# Side-chain replacements in a minibinder against an HNH nuclease domain-containing protein

The target is an HNH nuclease domain-containing protein from Pseudomonadota.

Target sequence: MTGRKLQDRRLRVWSADPHCAHCGALTAYPEGFELDHKVSLHDGGADTDENSQVLCVSRDAHGRKVGCHDAKTRQDMGYRSRT

Starting minibinder: MAYSKVKRATKKVVSKAGSKTAKKLLAQRDAILEEWPDDEDDELITRAVLYMMIIALEEEIKELKKENNKSSKEQQKELEKLKKEIEKELKKLQ

A model of the two together, with the target as the first chain:
Amino acid sequence: MTGRKLQDRRLRVWSADPHCAHCGALTAYPEGFELDHKVSLHDGGADTDENSQVLCVSRDAHGRKVGCHDAKTRQDMGYRSRT
Amino acid sequence: MAYSKVKRATKKVVSKAGSKTAKKLLAQRDAILEEWPDDEDDELITRAVLYMMIIALEEEIKELKKENNKSSKEQQKELEKLKKEIEKELKKLQ
Repeated sequence: MTGRKLQDRRLRVWSADPHCAHCGALTAYPEGFELDHKVSLHDGGADTDENSQVLCVSRDAHGRKVGCHDAKTRQDMGYRSRT
Repeated sequence: MAYSKVKRATKKVVSKAGSKTAKKLLAQRDAILEEWPDDEDDELITRAVLYMMIIALEEEIKELKKENNKSSKEQQKELEKLKKEIEKELKKLQ
């Protein structure tokens, strides 16, 4: 997906429902959320608006991204193979 | 012309706001419209602007709650009423 098409999707999904799908917080555009797939592409989810939702993002005291998006990303990555 | 729905909805909202708040909200709207893709749906842009105005109001209300005096409580009540007006405009876009 190109950068313009990604920005268009971010706008459409956020504008349709800008609340975090996990905690319900109203998120700020463009920095207060990330797009998330309801069903991951790895698990067979489609790369579509209908399979997209917002998860909140904020920054901790060190400037690192935190919030529901980061927590889900860590959970999804937490059982990847150990090498 | 291109942004007639968002301009109409935001003008209605800000007509009920004090001049400082109205100026801030309209400046935020204009900044968003300047950055927005030309080919996006007018209704979608309107929803985006109205939600961003709600966010700005919630931030200001949060700051007013820290002051917790008669003047800040009256200002908070005004902003809460304005937030409800924005929510009414959002419902019209269904």

All structures here are models, and the effects on binding are predicted from their interfaces rather than measured.

## Binder helix 3 and target residues 11–18

When R47K is applied to the starting binder, contact with the target should weaken. In the parent, meaning the best design so far, R47 lies in helix 3, rests against target S15 and hydrogen-bonds to the backbone of target S15 and A16. The lysine candidate cannot be placed reliably on the target. Lysine keeps the charge, so the shape and hydrogen-bonding capacity of arginine may be what is missed. R47 stays.

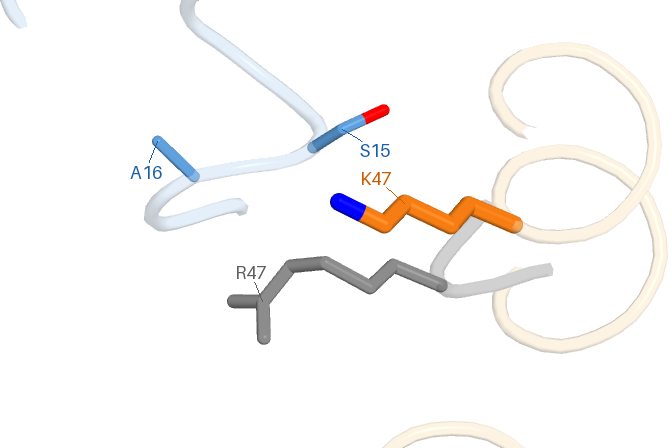
R47K beside target S15 and A16, with the old side chain in gray, the new one in orange and target residues in blue. Here and below, any dashes link polar atoms that lie close in one sampled model; the discussion ignores those that don't recur across predictions.

If you make V14A+L44I, predicted binding goes up. Binder position 14, in helix 1, has no lasting contact with the target in either form. In helix 3, L44 lies against target L11 and R12, whereas I44 retains only R12. Binder Y51 gains target L26 and binder I55 gains target W14, while binder E40 leaves L11. Helix 3 may sit more favorably, but neither replacement can be credited alone. Both pass into the new parent.

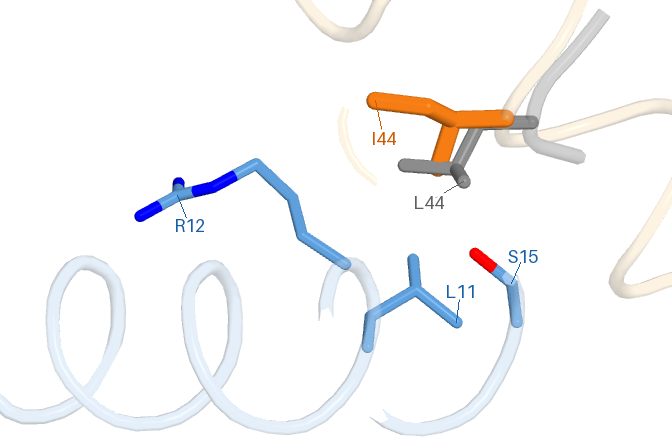
L44I with target L11, R12 and S15.

Consider Y51R. Relative to the parent, the computed affinity is greatly lowered. The ring of binder Y51, in helix 3, covers target W14, P18 and L26, and with arginine the model finds no dependable binding arrangement. A flexible, charged side chain is probably a poor substitute for a ring on this largely nonpolar patch. The parent keeps Y51.

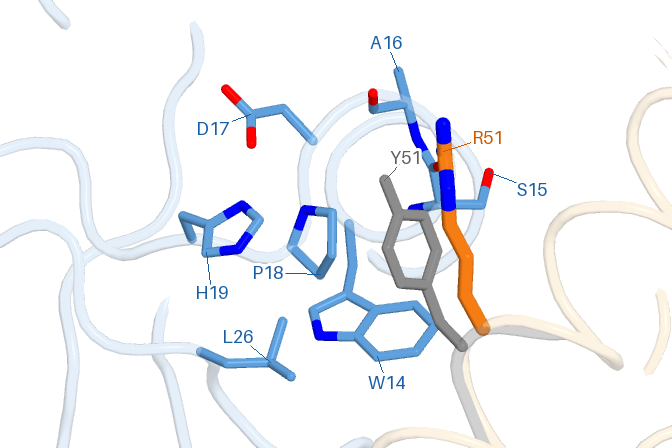
Y51R with target W14, S15, A16, P18 and L26 among the surrounding residues.

Predicted binding, given R47V, drops sharply. The parent's arginine touches target S15 and A16 and hydrogen-bonds to their backbone, while the valine candidate has no well-defined position on the target. Valine is short, has no side-chain hydrogen-bond donor and is less suited to a helix, any of which could contribute. It is discarded.

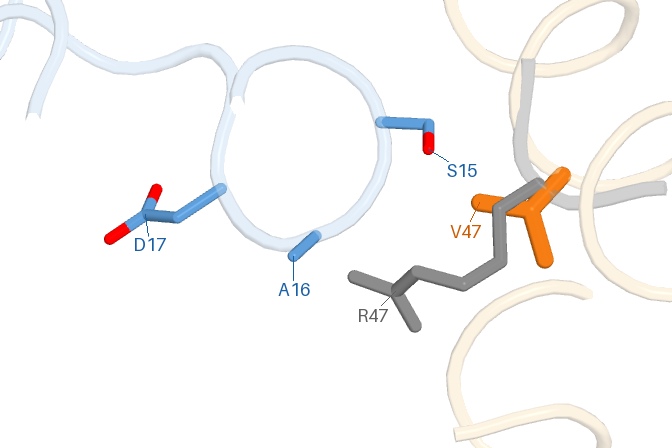
R47V with target S15, A16 and D17.

When R47Y is applied, the modelled interaction weakens greatly, and the placement of the binder is again uncertain. Tyrosine has a hydroxyl that can donate a hydrogen bond, but its rigid ring may be unable to bring that group to the backbone of target S15 and A16 as arginine does. The parent is unchanged.

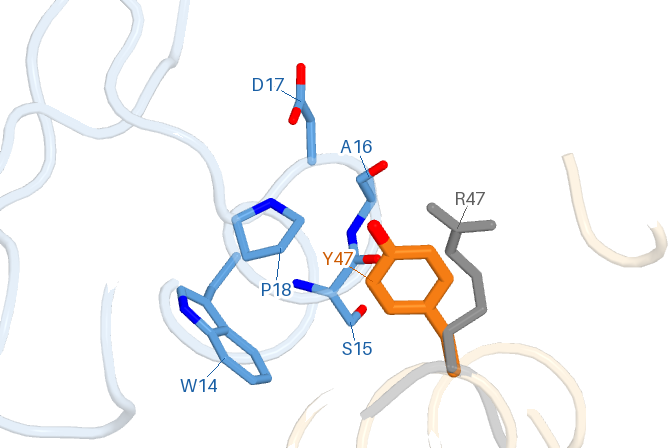
R47Y, laid onto the parent's pose, with target residues W14 through P18.

If you make R47F, expected binding goes down by a wide margin. No trustworthy complex emerges, so new contacts cannot be assigned. Phenylalanine offers bulk without a donor for the backbone of target S15 and A16, and together with the tyrosine result this suggests that the site suits a ring poorly. R47 is retained.

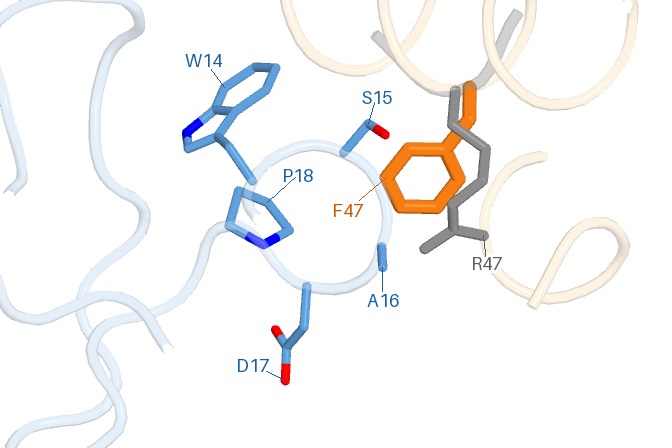
R47F, overlaid on the parent's pose, near target W14, S15, A16, D17 and P18.

## The binder loop and the edges of the interface

Consider W36Q. The predicted affinity is neither appreciably raised nor lowered. W36, in the binder loop before helix 3, lies against target L11 and Y29. Glutamine keeps L11 and forms a hydrogen bond to target D8, while Y29 is taken up by binder I32 and by a hydrogen bond from binder E35. Binder R47 loses its packing against target A16, and Y51 leaves target L26. These gains and losses appear to cancel, and the replacement is not adopted.

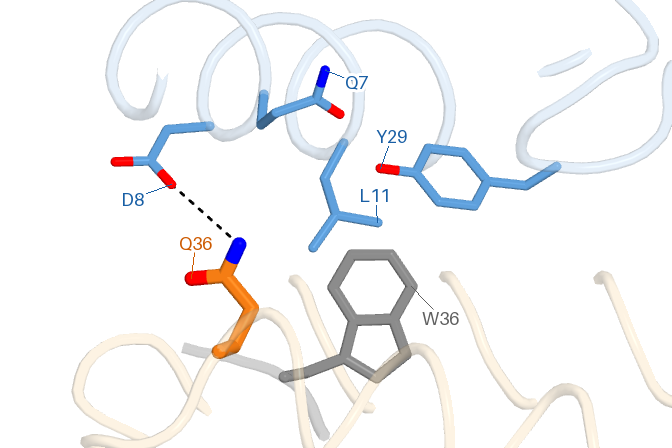
W36Q with target Q7, D8, L11 and Y29.

Computed binding, given E58D, stays about level. Binder E58, farther along helix 3, only grazes target L26, and the shorter aspartate does the same. Binder E40 regains contact with target L11 without evident benefit. Shortening so peripheral a side chain seems to matter little, and the parent keeps E58.

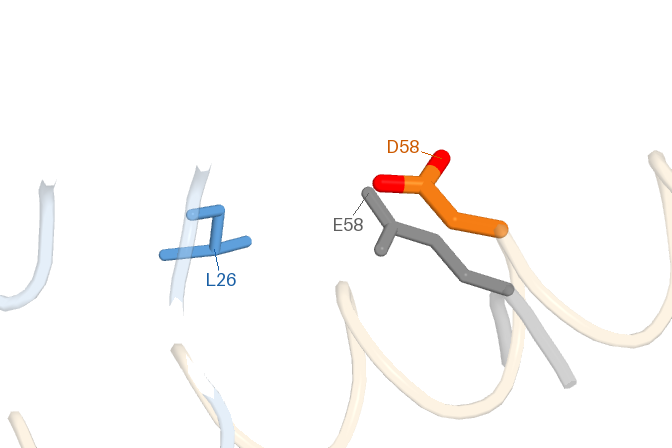
E58D beside target L26.

When W36F is applied, contact with the target should strengthen. The smaller ring keeps target L11 and gives up Y29, while I32, in binder helix 2, settles against both. Along helix 3, Y51 loses target L26, M52 loses target W14 and I55 loses target A28. With such mixed changes the contacts explain the gain only in part, though phenylalanine may leave room for I32 while keeping L11 under a nonpolar surface. This candidate becomes the parent.

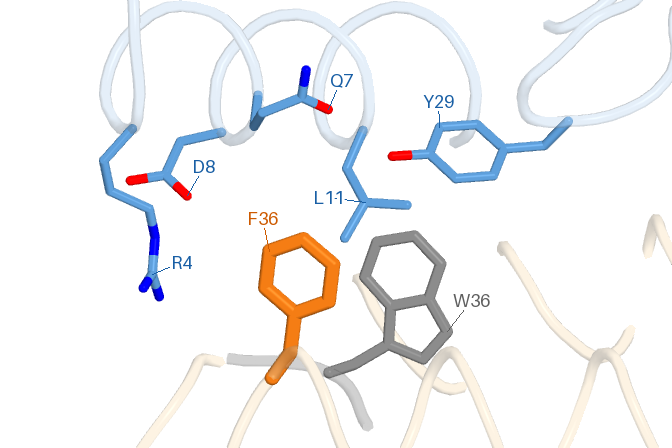
W36F with target R4, Q7, D8, L11 and Y29.

If you make E40F, predicted binding stays roughly where it was. E40, in the binder loop, has no persistent target contact in this parent, whereas phenylalanine reaches target D8 and L11. Binder P37 meets target R4, and M52 and I55 recover target W14 and A28, respectively. However, binder I32 loses both L11 and Y29, so the new ring seems to trade one set of contacts for another. It is not carried forward.

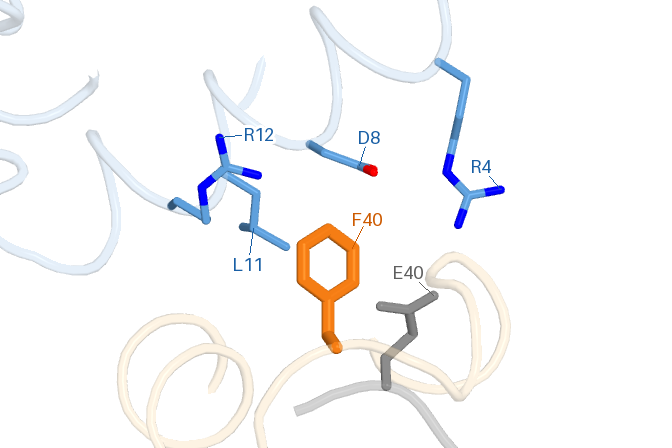
E40F with target R4, D8, L11 and R12.

## Helix 3 at target W14, P18 and L26

Consider Y51N. The modelled affinity is lowered by a large amount. In the current parent, Y51 rests on target W14 and P18, and with asparagine no convincing placement is found. A small polar amide presumably cannot cover these two rings as tyrosine does. Y51 remains.

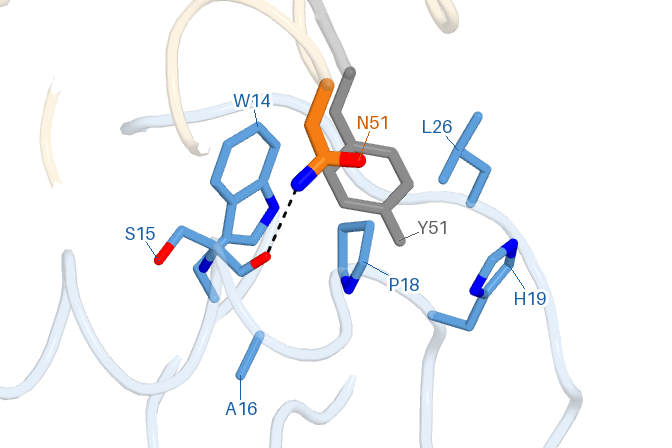
Y51N with target W14, S15, A16, P18, H19 and L26.

Expected binding, given Y51R in this F36-bearing parent, drops steeply. This time the complex can be examined: arginine touches target W14, S15 and P18 and hydrogen-bonds to the backbone of S15 and A16. Binder R47 adds a hydrogen bond to target S15, A48 meets target L11 and M52 meets target W14, while I54 leaves target L26. The added contacts do not account for the result. The broad face of tyrosine may simply fit better, and the candidate is set aside.

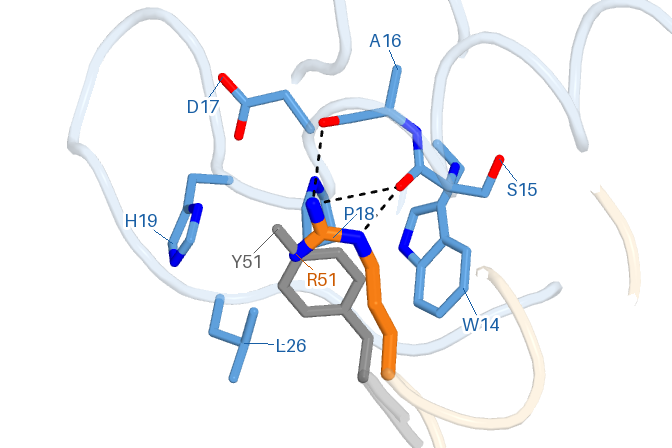
Y51R in the F36 background, with target W14, S15, A16 and P18 among the residues drawn.

When E58Q is applied, the predicted interaction persists essentially unchanged. Glutamine, like glutamate, makes only glancing contact with target L26, and binder I54 loses its contact with that residue. Taken with E58D, this suggests that neither charge nor exact length matters much at binder position 58. The parent stands.

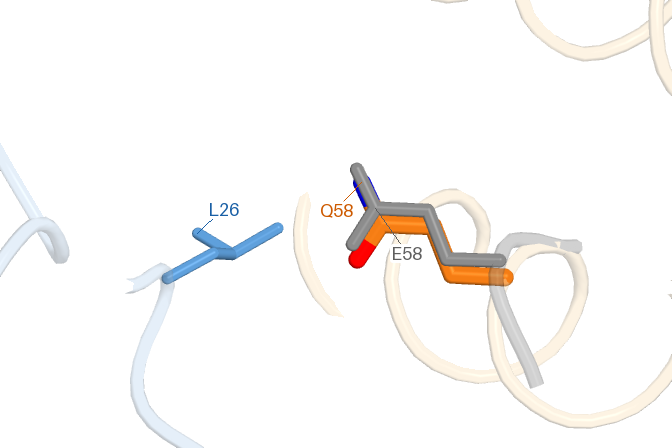
E58Q beside target L26.

## The face around target L11 and the adjoining helix 3 contacts

If you make F36M+R47L, computed binding more or less stays put. Methionine takes over the contact of binder F36 with target L11, and leucine that of binder R47 with target S15. Binder E40, M52 and I55 gain target R12, W14 and A28, respectively, while binder I32 loses L11 and Y29 and I44 loses L11. In this parent's model, R47 lacks its backbone hydrogen bonds, which may explain why leucine is tolerated, although compensation by M36 cannot be excluded. Neither replacement is kept.

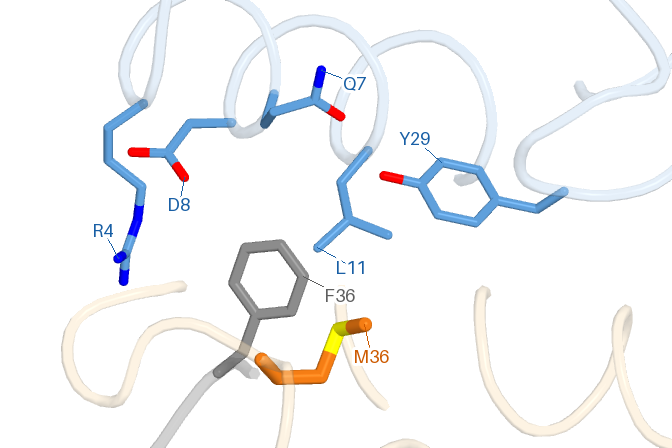
F36M, one replacement of the pair, with target R4, Q7, D8, L11 and Y29.

Consider I32L. Relative to the parent, the predicted affinity is raised. Isoleucine at this helix 2 position touches target L11 and Y29, whereas leucine touches only L11, so the contacts do not explain the improvement. Leucine is generally more comfortable in a helix, and its different branching may also fit better against L11. L32 enters the parent.

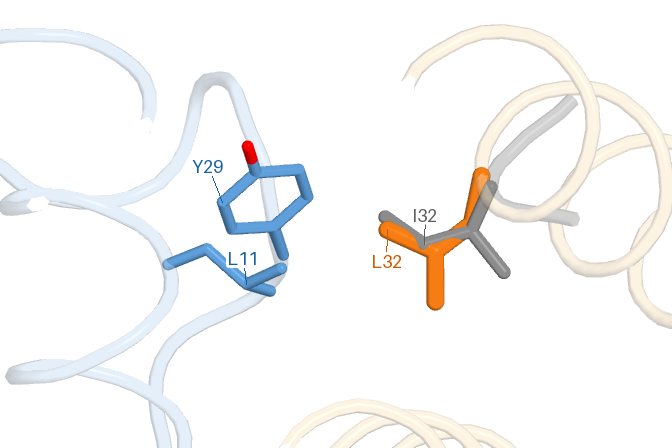
I32L with target L11 and Y29.

Modelled binding, given D39F, rises. D39, in the binder loop, makes no sustained contact with the target, but phenylalanine lies across target D8, L11 and R12. Binder L32 shifts from L11 to Y29, and binder F36 loses a contact with D8. The ring probably helps by covering L11 and the nonpolar stem of R12, and removing a negative charge near D8 may contribute. Unlike with E40F, binder position 32 stays engaged. F39 is carried forward.

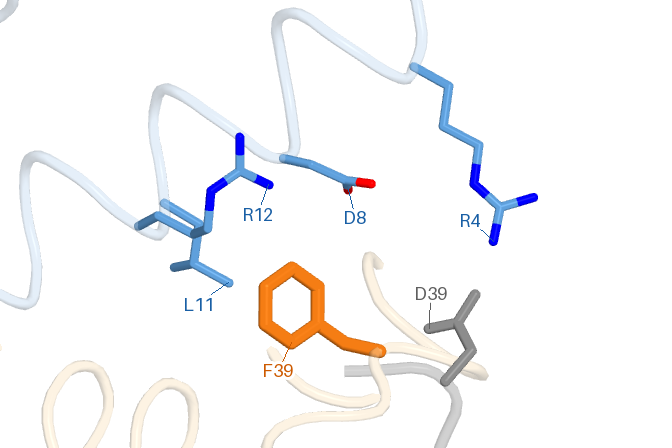
D39F with target R4, D8, L11 and R12.

When F39W+R47M is applied, contact with the target should weaken greatly. Tryptophan meets the same target residues as F39, namely D8, L11 and R12. In this parent, R47 does hydrogen-bond to the backbone of target S15 and A16, whereas methionine only brushes S15. Loss of those bonds is the more visible cause, but the larger ring may also fit poorly, and the two effects are not separated. The parent keeps F39 and R47.

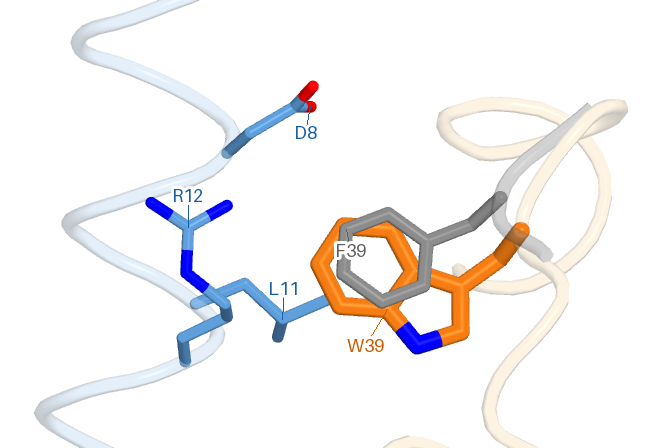
F39W, one replacement of the pair, with target D8, L11 and R12.

If you make I45L+I55A, predicted binding goes down. Both positions lie in binder helix 3, and position 45 only skims target L11 with either side chain. I55 spans target W14, L26 and A28, whereas alanine reaches only L26, and binder Y51 gains target S15. Reduced nonpolar coverage at position 55 is the likelier cause, though I45L is not tested alone. Both replacements are dropped.

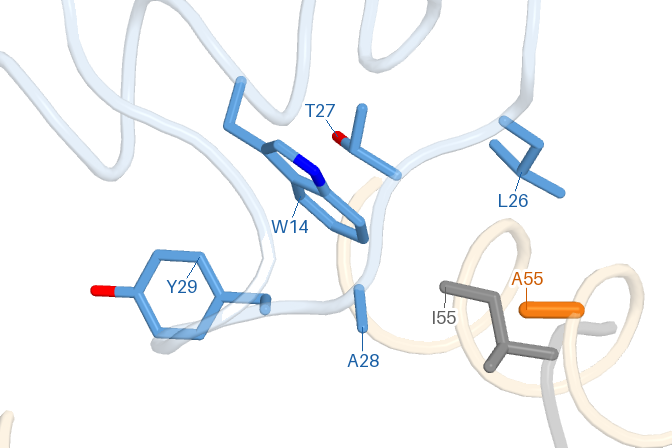
I55A with target W14, L26, T27, A28 and Y29.

## What the target favors in a binder

The best design overall carries V14A+I32L+F36 in place of W36, together with D39F+L44I. It is predicted to bind far better than the starting binder, and its interface is modelled with confidence.

Final minibinder: MAYSKVKRATKKVASKAGSKTAKKLLAQRDALLEEFPDFEDDEIITRAVLYMMIIALEEEIKELKKENNKSSKEQQKELEKLKKEIEKELKKLQ

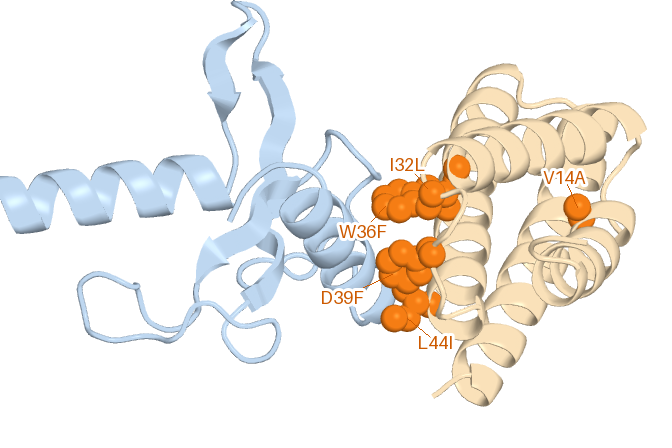
The final complex, with the target in pale blue, the binder in pale orange and side chains that differ from the start as orange spheres.

The predictions favor nonpolar coverage of two neighboring target patches. Around target L11, binder F36 lies against Q7 and L11, F39 against D8, L11 and R12, and I44 against L11 and R12, while L32 meets Y29. Leucine at 32 and phenylalanine at 36 and 39 each improve predicted binding as single replacements, whereas I44 is supported only together with A14. Placement matters, since phenylalanine at binder position 40 brings no net gain.

Around target W14, the models favor tyrosine at binder position 51, which also covers P18, and probably a large aliphatic side chain at 55, which also reaches L26 and A28. Binder A48 and M52 complete this patch, but neither is varied.

Among the polar contacts, arginine is preferred at binder position 47, where it can hydrogen-bond to the backbone of target S15 and A16. Binder D38 forms a salt bridge with target R4, whose contribution is untested, and position 58 accepts glutamate, aspartate or glutamine about equally.

The predictions argue against arginine or asparagine at 51 and against lysine, valine, tyrosine or phenylalanine at 47, where leucine is tolerated only in the one pairing tried. They also disfavor F39W+R47M and I45L+I55A. Added contacts alone are a poor guide on this target, where the fit of nonpolar side chains and the retention of neighboring interactions appear to count for more.